# Reshaping a nanobody against oyster mL53

The target was mL53, a protein of the large subunit of the mitochondrial ribosome, here from the oyster family Ostreidae. Its site combined a helical surface, neighbouring strands and nearby loops.

The target sequence, possibly a single domain of the protein: MKAKGVAINFFTKHITLKPVKQIKFSFDPYKNGVRSIREMMCIVSSPKMIKTNQNVVTKVDIKSDRSSPQMKLDFSDGQTVIFKTENLSTMTIVQKFAKLCRERAEKVTIGESAIFASAKPGKLGKKK

The starting binder, a nanobody of 123 residues: QVQLVESGGGVVQPGRSLRLSCAASGFTFSNYIMGWYRQAPGKQRELVASIVSPFNQINYADSVKGRFTISRDNSKNTMYLQMNSLKPEDTAVYYCARFGLPLGDDPDYDDYWGQGTQVTVSS

The two are predicted to dock like this:
Amino acid sequence: MKAKGVAINFFTKHITLKPVKQIKFSFDPYKNGVRSIREMMCIVSSPKMIKTNQNVVTKVDIKSDRSSPQMKLDFSDGQTVIFKTENLSTMTIVQKFAKLCRERAEKVTIGESAIFASAKPGKLGKKK
Amino acid sequence: QVQLVESGGGVVQPGRSLRLSCAASGFTFSNYIMGWYRQAPGKQRELVASIVSPFNQINYADSVKGRFTISRDNSKNTMYLQMNSLKPEDTAVYYCARFGLPLGDDPDYDDYWGQGTQVTVSS
């Protein structure tokens, strides 16, 4: 458990929320299996994480119906990813979350740079 | 040592108001999920209202929306539930709860409940 806390802090250094529009946490605190979604709530609310995107909308839906916990990510590109966190460790969630965010941030940057770099009139159709 | 002590319950007529208090000791509210739950005789315990401090977000049960307001005073380490327009179906034992949030190197995952305060709404 102690080494787990250190590893989580390490991985949060590499997360960016730039491509994220909204994060919704839904869980019943009384149900078992909500430790990892509670940890993710703390991670995304940290000052370091907020600095990566101050415009992310964060919603928390506290349930009392014993429903399974979910972390819903709405990305700026219109895609949605849902983590069903009940049987996922925080480390697994952080690793997958970081990958999803990095890939989308890289694609947007590469696409914009490629379009901008080739934005001479007629350039894309002419020079290849 | 974490303790939660509820107060402010009582017997009131329908349509009246009560204010419940939850005095907390042994921790500060700033990084926890705090909530008011209630349990009527023969029923399951249900969420009434919650406040998630890191997000400053509040949830209400549909049955109390517009009538109840949850709030906190961090300087007094006290959470409140203002209950307006009380109805007989609001009769229950009301519990203050704190759900742990895992922060830092030694996270606190333990959940704590108060002993409850009775609210009775009857003519």

All structures and binding effects described here came from computation, and none was measured in an experiment. Numbering ran sequentially along each chain, without an antibody scheme.

At the outset, the binder's CDR2 loop lay along the target strand from T58 to I62, while CDR3 met the target helix from R35 to C42. Each trial introduced one or more mutations into the running best, initially this starting nanobody, and was judged against it.

## 1. F55→L and G100→E

With F55→L in CDR2 and G100→E in CDR3, the nanobody was predicted to bind about as tightly as before. The phenylalanine had rested against target M41, S45, T58 and V60, whereas the smaller leucine reached only T58. Binder position 100 kept its hydrogen bond to target R38, which used the backbone and so needed no particular side chain.

Leucine may have been an adequate hydrophobic substitute, or glutamate near a positive arginine may have offset a loss. The starting design remained the running best.

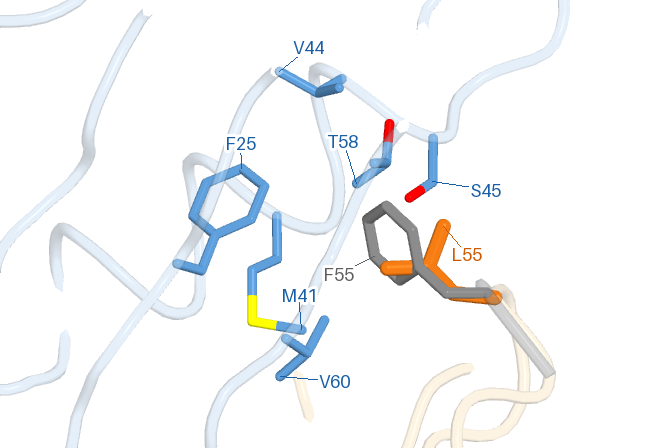
F55→L beside target M41, S45, T58 and V60, with the old side chain in gray, the new one in orange and target residues in blue. Only one of the repeated predictions is pictured each time, with dashes for its possible hydrogen bonds; the text goes by what most predictions agree on, which may be fewer bonds.

## 2. Q57→K and Y109→L

Pairing Q57→K in CDR2 with Y109→L in CDR3 was expected to hurt binding severely. The glutamine had hydrogen-bonded to the backbone of target T58 and V60. The tyrosine had leaned on target R35 and E39 and hydrogen-bonded to the latter.

The variant could not be placed reliably, so its contacts were unknown. Lysine next to target K59 might have caused repulsion, and leucine lacked tyrosine's hydroxyl, but neither could be blamed alone. Both were dropped.

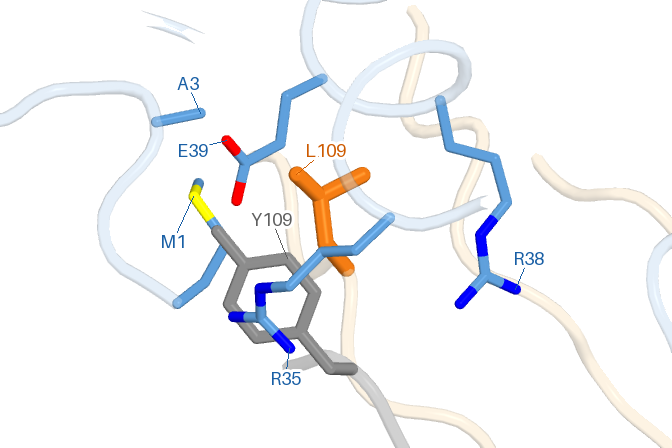
Y109→L near target R35, R38 and E39.

## 3. F99→E

The CDR3 mutation F99→E gave a design predicted to bind far more weakly, and it was discarded. Binder F99 had sat against target P29, a favourable kind of pairing between an aromatic face and a proline ring. No trustworthy arrangement emerged for the variant, but a charged carboxylate plausibly made a poor partner for that nonpolar surface.

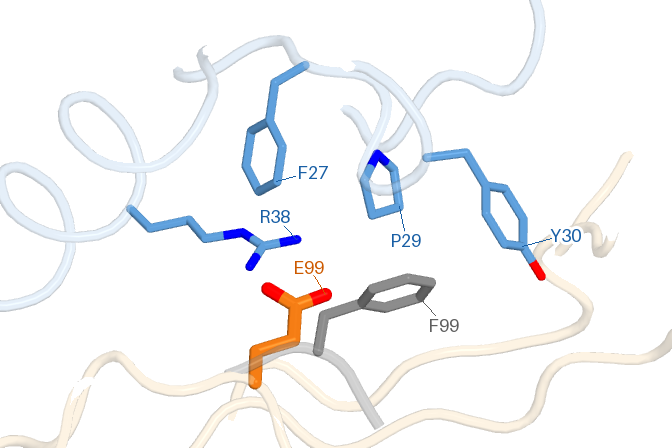
F99→E with target F27, P29, Y30 and R38.

## 4. Q57→S and Y109→D

Together, Q57→S and Y109→D left predicted binding essentially unchanged. Serine still touched target V60 and hydrogen-bonded to its backbone, although the contacts with target T58 and K59 disappeared. Aspartate gave up the tyrosine's hold on target R35 and E39 and found no lasting partner, while binder P102 gained contact with R35.

Neither original side chain therefore seemed indispensable in this setting. With no gain, the running best stayed the same.

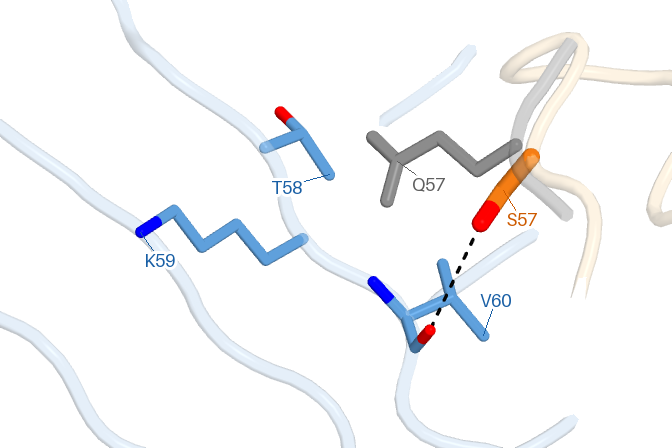
Q57→S alongside target T58, K59 and V60.

## 5. F55→K and L101→A

The combination of F55→K and L101→A was predicted to bind more weakly and was not kept. Binder F55 had covered the largely nonpolar patch around target M41 and V60, and L101 in CDR3 had lain against target R38 and C42.

The variant's position on the target was uncertain. Putting a charge on that patch and trimming the leucine could each have cost hydrophobic contact, but their shares could not be separated.

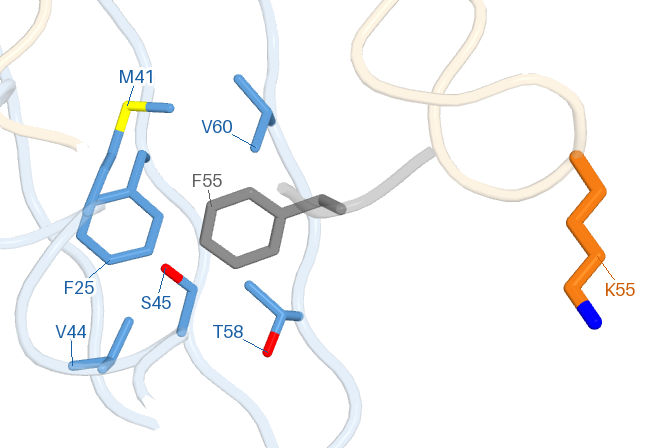
F55→K near target M41, S45, T58 and V60, with the variant laid onto the earlier design's pose.

## 6. F99→W

F99→W was expected to hurt binding greatly and was set aside. Where phenylalanine had met target P29, tryptophan yielded no dependable model of the complex. An aromatic ring alone was apparently insufficient. Taken with the glutamate result, this suggested that size and shape mattered as well as nonpolar character, with the larger indole perhaps too bulky.

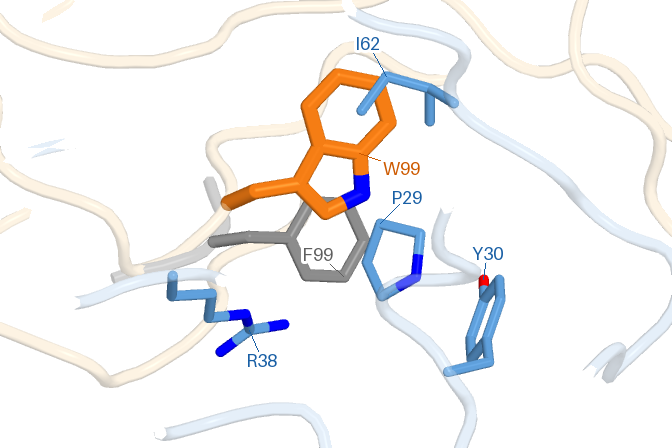
F99→W among target P29, Y30, R38 and I62.

## 7. F55→Q

Carrying only F55→Q, the nanobody was predicted to bind much more weakly. The ring that had spanned target M41, S45, T58 and V60 was gone, and no reliable placement showed what glutamine did instead. Since leucine had been tolerated, albeit with a second mutation, the likely preference here was for a hydrophobic side chain. The starting design was still the running best.

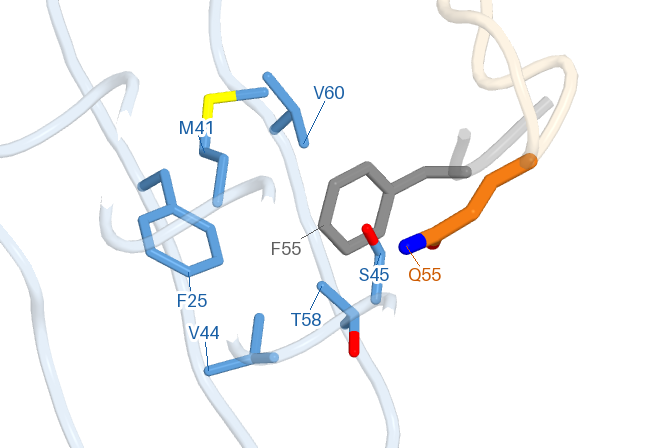
F55→Q superimposed on the earlier design's pose, with target M41, S45, T58 and V60.

## 8. P102→G

P102→G, in CDR3, produced a design predicted to bind far more tightly. Proline had pressed against target R38, E39 and C42, while glycine merely grazed E39 and C42. Binder L101 also lost its contact with C42.

The gains appeared elsewhere. The backbone of binder G104 formed hydrogen bonds to target R35 and E39, and that of binder R45, in the framework, bonded to target R66. Removing proline's rigid ring probably let the loop adopt a shape better matched to the helix. This variant became the running best.

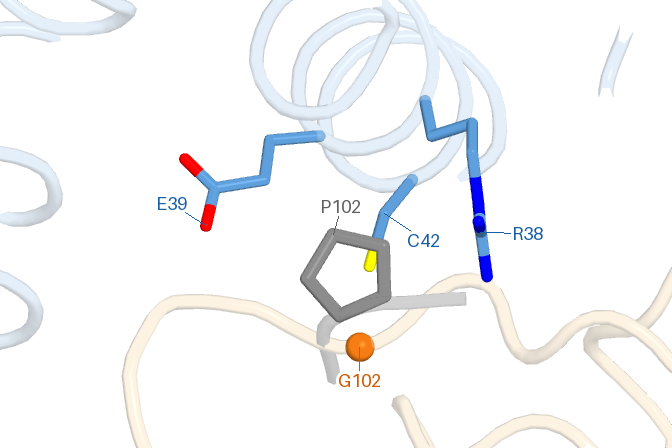
P102→G next to target R38, E39 and C42.

## 9. F99→I and L101→M

Adding F99→I and L101→M was expected to hurt substantially, so neither was carried forward. Isoleucine still touched target P29. In the running best, binder L101 had contacted target R38 and M41, but methionine retained only M41.

A branched side chain may have matched the proline less well than a flat ring, or the lost packing against R38 may have mattered. The trial could not distinguish these explanations.

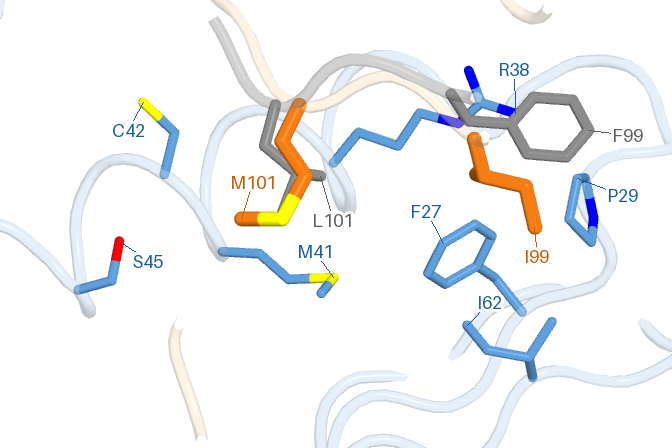
F99→I and L101→M with target F27, P29, R38 and M41.

## 10. G102→R and Y109→F

The CDR3 pair G102→R and Y109→F was predicted to bind more tightly. Arginine, like glycine, only brushed target E39 and C42. Phenylalanine did what tyrosine had been doing in the running best, lying against target R35 and R38 with a backbone hydrogen bond to R38.

These unchanged contacts did not explain the gain. Longer-range attraction between the new arginine and target E39 was conceivable, but neither mutation was tested alone. Both entered the running best.

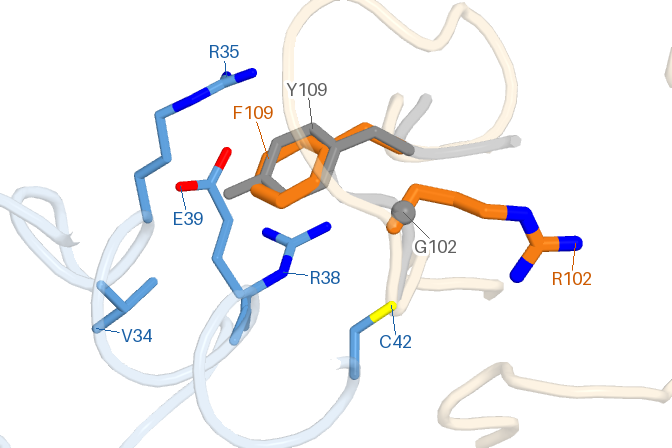
G102→R and Y109→F beside target R35, R38, E39 and C42.

## 11. D105→Y

After D105→Y in CDR3, the design was predicted to bind far more weakly and was rejected. Aspartate had made only glancing contact with target M1, K2 and R35, and tyrosine just skimmed R35. Binder F109 lost its backbone hydrogen bond to target R38, and binder P54 left target S45, although binder Q57 gained contacts with target K59 and V60.

The negative charge may have suited this positive neighbourhood even without close contact, or the bulky ring may have displaced the loop.

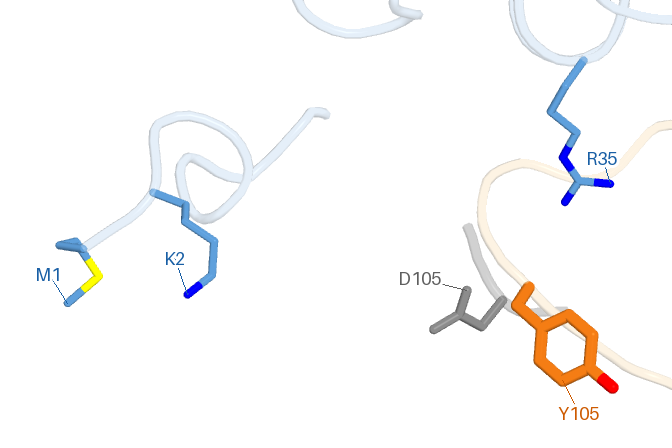
D105→Y near target M1, K2 and R35.

## 12. F109→D

F109→D was expected to hurt binding and was not adopted. Aspartate formed a salt bridge with target R35, but sacrificed the ring's packing against target R35 and R38, along with the backbone hydrogen bond to R38. A broad surface against the arginines seemed worth more here than a charge pair. Aspartate had been tolerated in trial 4, but there it replaced tyrosine, alongside another mutation, in a loop still containing P102.

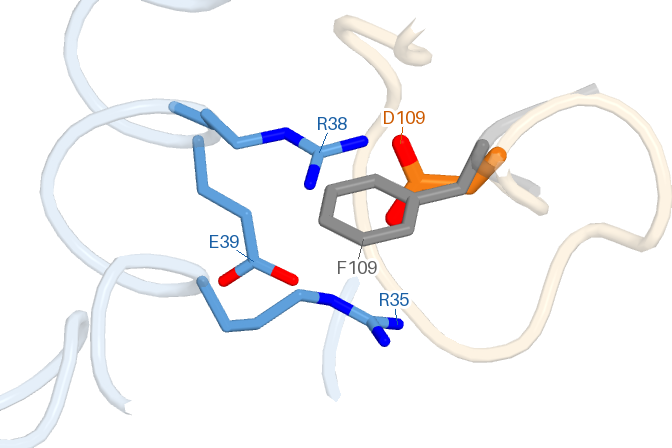
F109→D facing target R35, R38 and E39.

## 13. L103→K

With L103→K in CDR3, the nanobody was predicted to bind much more weakly. Leucine had nestled against target E39 and I43, whereas lysine contacted target C42 and formed no salt bridge with E39. Binder G104 lost its backbone hydrogen bonds to target R35 and E39, and binder R102 came close to the similarly charged R35.

Leucine had probably anchored the loop, and new strand contacts from binder Q57 did not compensate. The running best was unchanged.

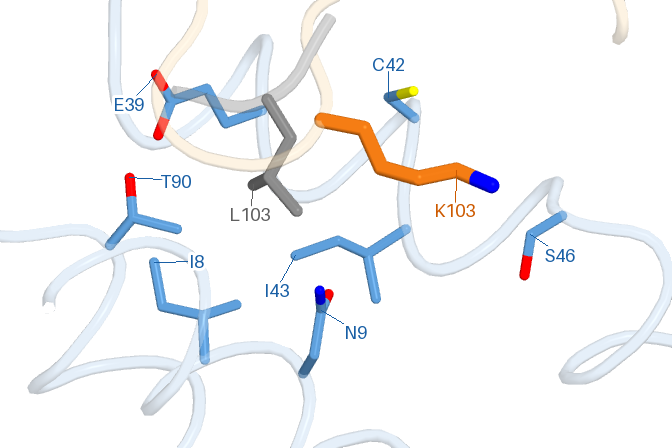
L103→K with target E39, C42 and I43.

## 14. N59→V

The CDR2 mutation N59→V was expected to hurt considerably and was discarded. Asparagine had hydrogen-bonded to the backbone of target V60 and I62 while resting against D61 and I62. Valine preserved only the packing with I62.

Its nonpolar side chain could not satisfy the strand's exposed backbone groups, the likeliest reason for the setback. A new salt bridge between binder D105 and target R35 was not enough to offset it.

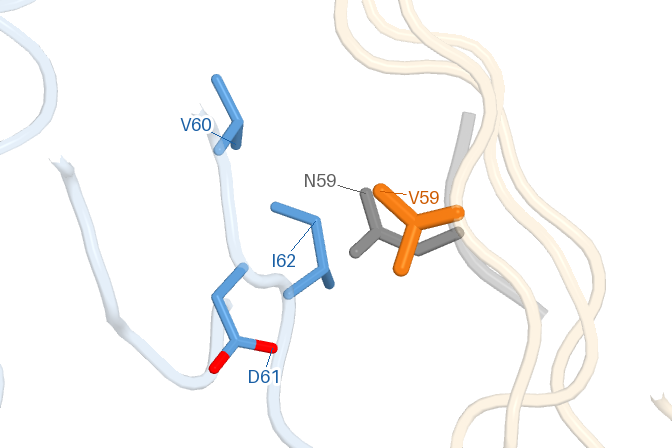
N59→V against target V60, D61 and I62.

## 15. F109→G

F109→G left the design predicted to bind more weakly. The backbone hydrogen bond to target R38 survived, and binder D105 gained a salt bridge with target R35, but the ring's packing against those arginines vanished. As with aspartate in trial 12, this pointed to a contribution from the ring itself in the current loop. Phenylalanine stayed.

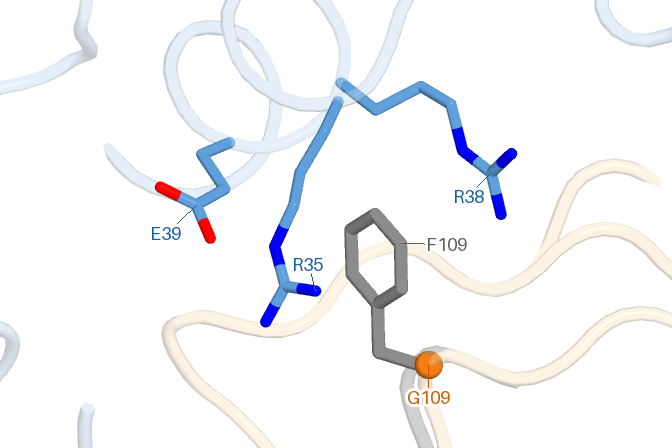
F109→G beside target R35, R38 and E39.

## 16. N59→M

The N59→M variant was predicted to bind far more weakly. Methionine maintained the packing against target D61 and I62 but lost asparagine's hydrogen bonds to the backbone of V60 and I62. Binder Q57 picked up a bond to V60 without rescuing the design.

Valine and methionine differed in shape yet shared the same deficit, strengthening the inference that the amide mattered. The running best kept N59.

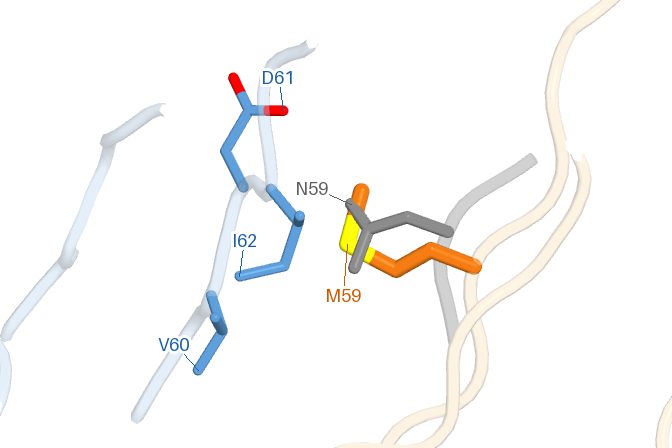
N59→M alongside target V60, D61 and I62.

## 17. P54→L and L101→G

Combining P54→L in CDR2 with L101→G in CDR3 was expected to hurt badly. Proline had sat against target S45, which leucine scarcely reached. Glycine abandoned the packing on target R38 and M41 for a faint touch on C42.

Binder L103 shifted from target E39 and I43 to M41, and binder L47 lost its backbone hydrogen bond to target S64. Despite new contacts from binder G104 and F109, the rearranged interface apparently fitted less well. Neither mutation could be singled out, and both were dropped.

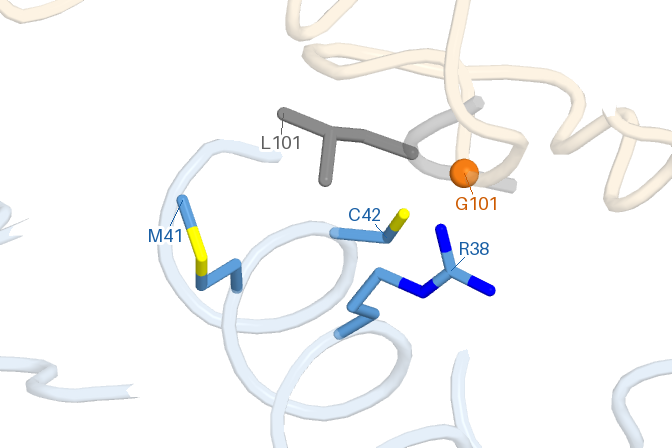
L101→G near target R38, M41 and C42.

## 18. F55→T

F55→T yielded a nanobody predicted to bind much more weakly, leaving the running best in place. Phenylalanine had covered target M41, V44, S45, T58 and V60, while threonine made no persistent contact. Binder L47, P54 and G104 also lost interactions, although L101 and F109 gained some along the target helix. Threonine was probably too small and polar to fill the space between helix and strand.

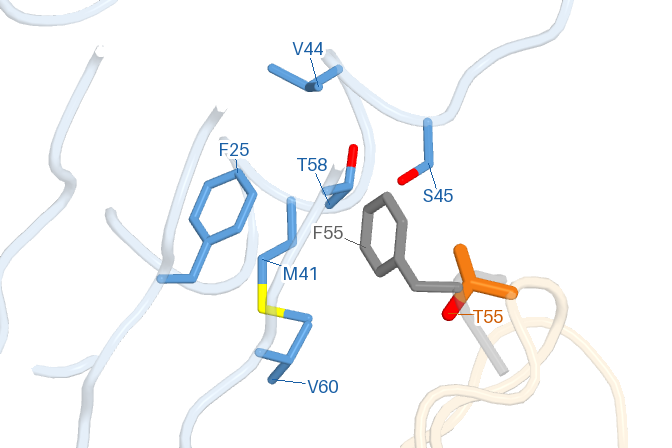
F55→T among target M41, V44, S45, T58 and V60.

## The overall best and what the target favoured

The overall best came from trial 10 and was predicted to bind far more tightly than the start, with a confidently modelled interface. It carried P102→R, reached by way of glycine, and Y109→F.

Its sequence: QVQLVESGGGVVQPGRSLRLSCAASGFTFSNYIMGWYRQAPGKQRELVASIVSPFNQINYADSVKGRFTISRDNSKNTMYLQMNSLKPEDTAVYYCARFGLRLGDDPDFDDYWGQGTQVTVSS

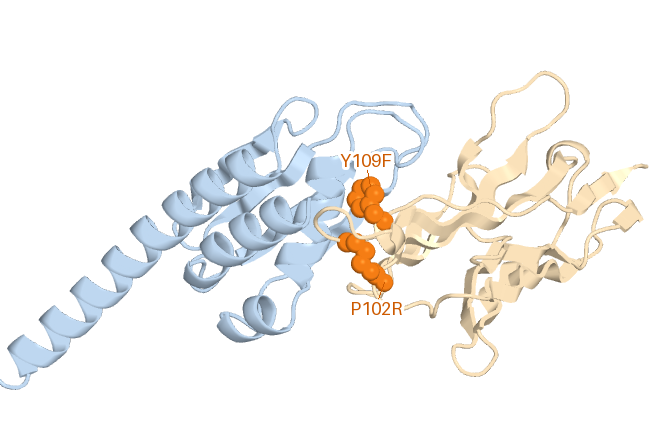
The whole final complex, with the target in pale blue, the binder in pale orange and side chains that differ from the start as orange spheres.

Along the target strand, the predictions favoured an amide at binder position 59 to hydrogen-bond with the backbone, and a sizeable hydrophobic residue at binder position 55 to cover the patch around target M41 and V60. Against target P29, no tested replacement matched binder F99.

Along the helix, they favoured glycine or arginine over proline at binder position 102, apparently freeing the backbone of G104 to reach target R35 and E39. The preferred loop held leucine at 103, aspartate at 105 and an aromatic ring at 109. Leucine at 101 also seemed useful, though it was only changed in pairs.

The predictions argued against polar or charged residues at binder position 55, nonpolar ones at 59, lysine at 103, tyrosine at 105 and removal of the ring at 109 in the final loop. Above all, they favoured well-fitted hydrophobic anchors, satisfied backbone groups and a CDR3 able to settle against the helix.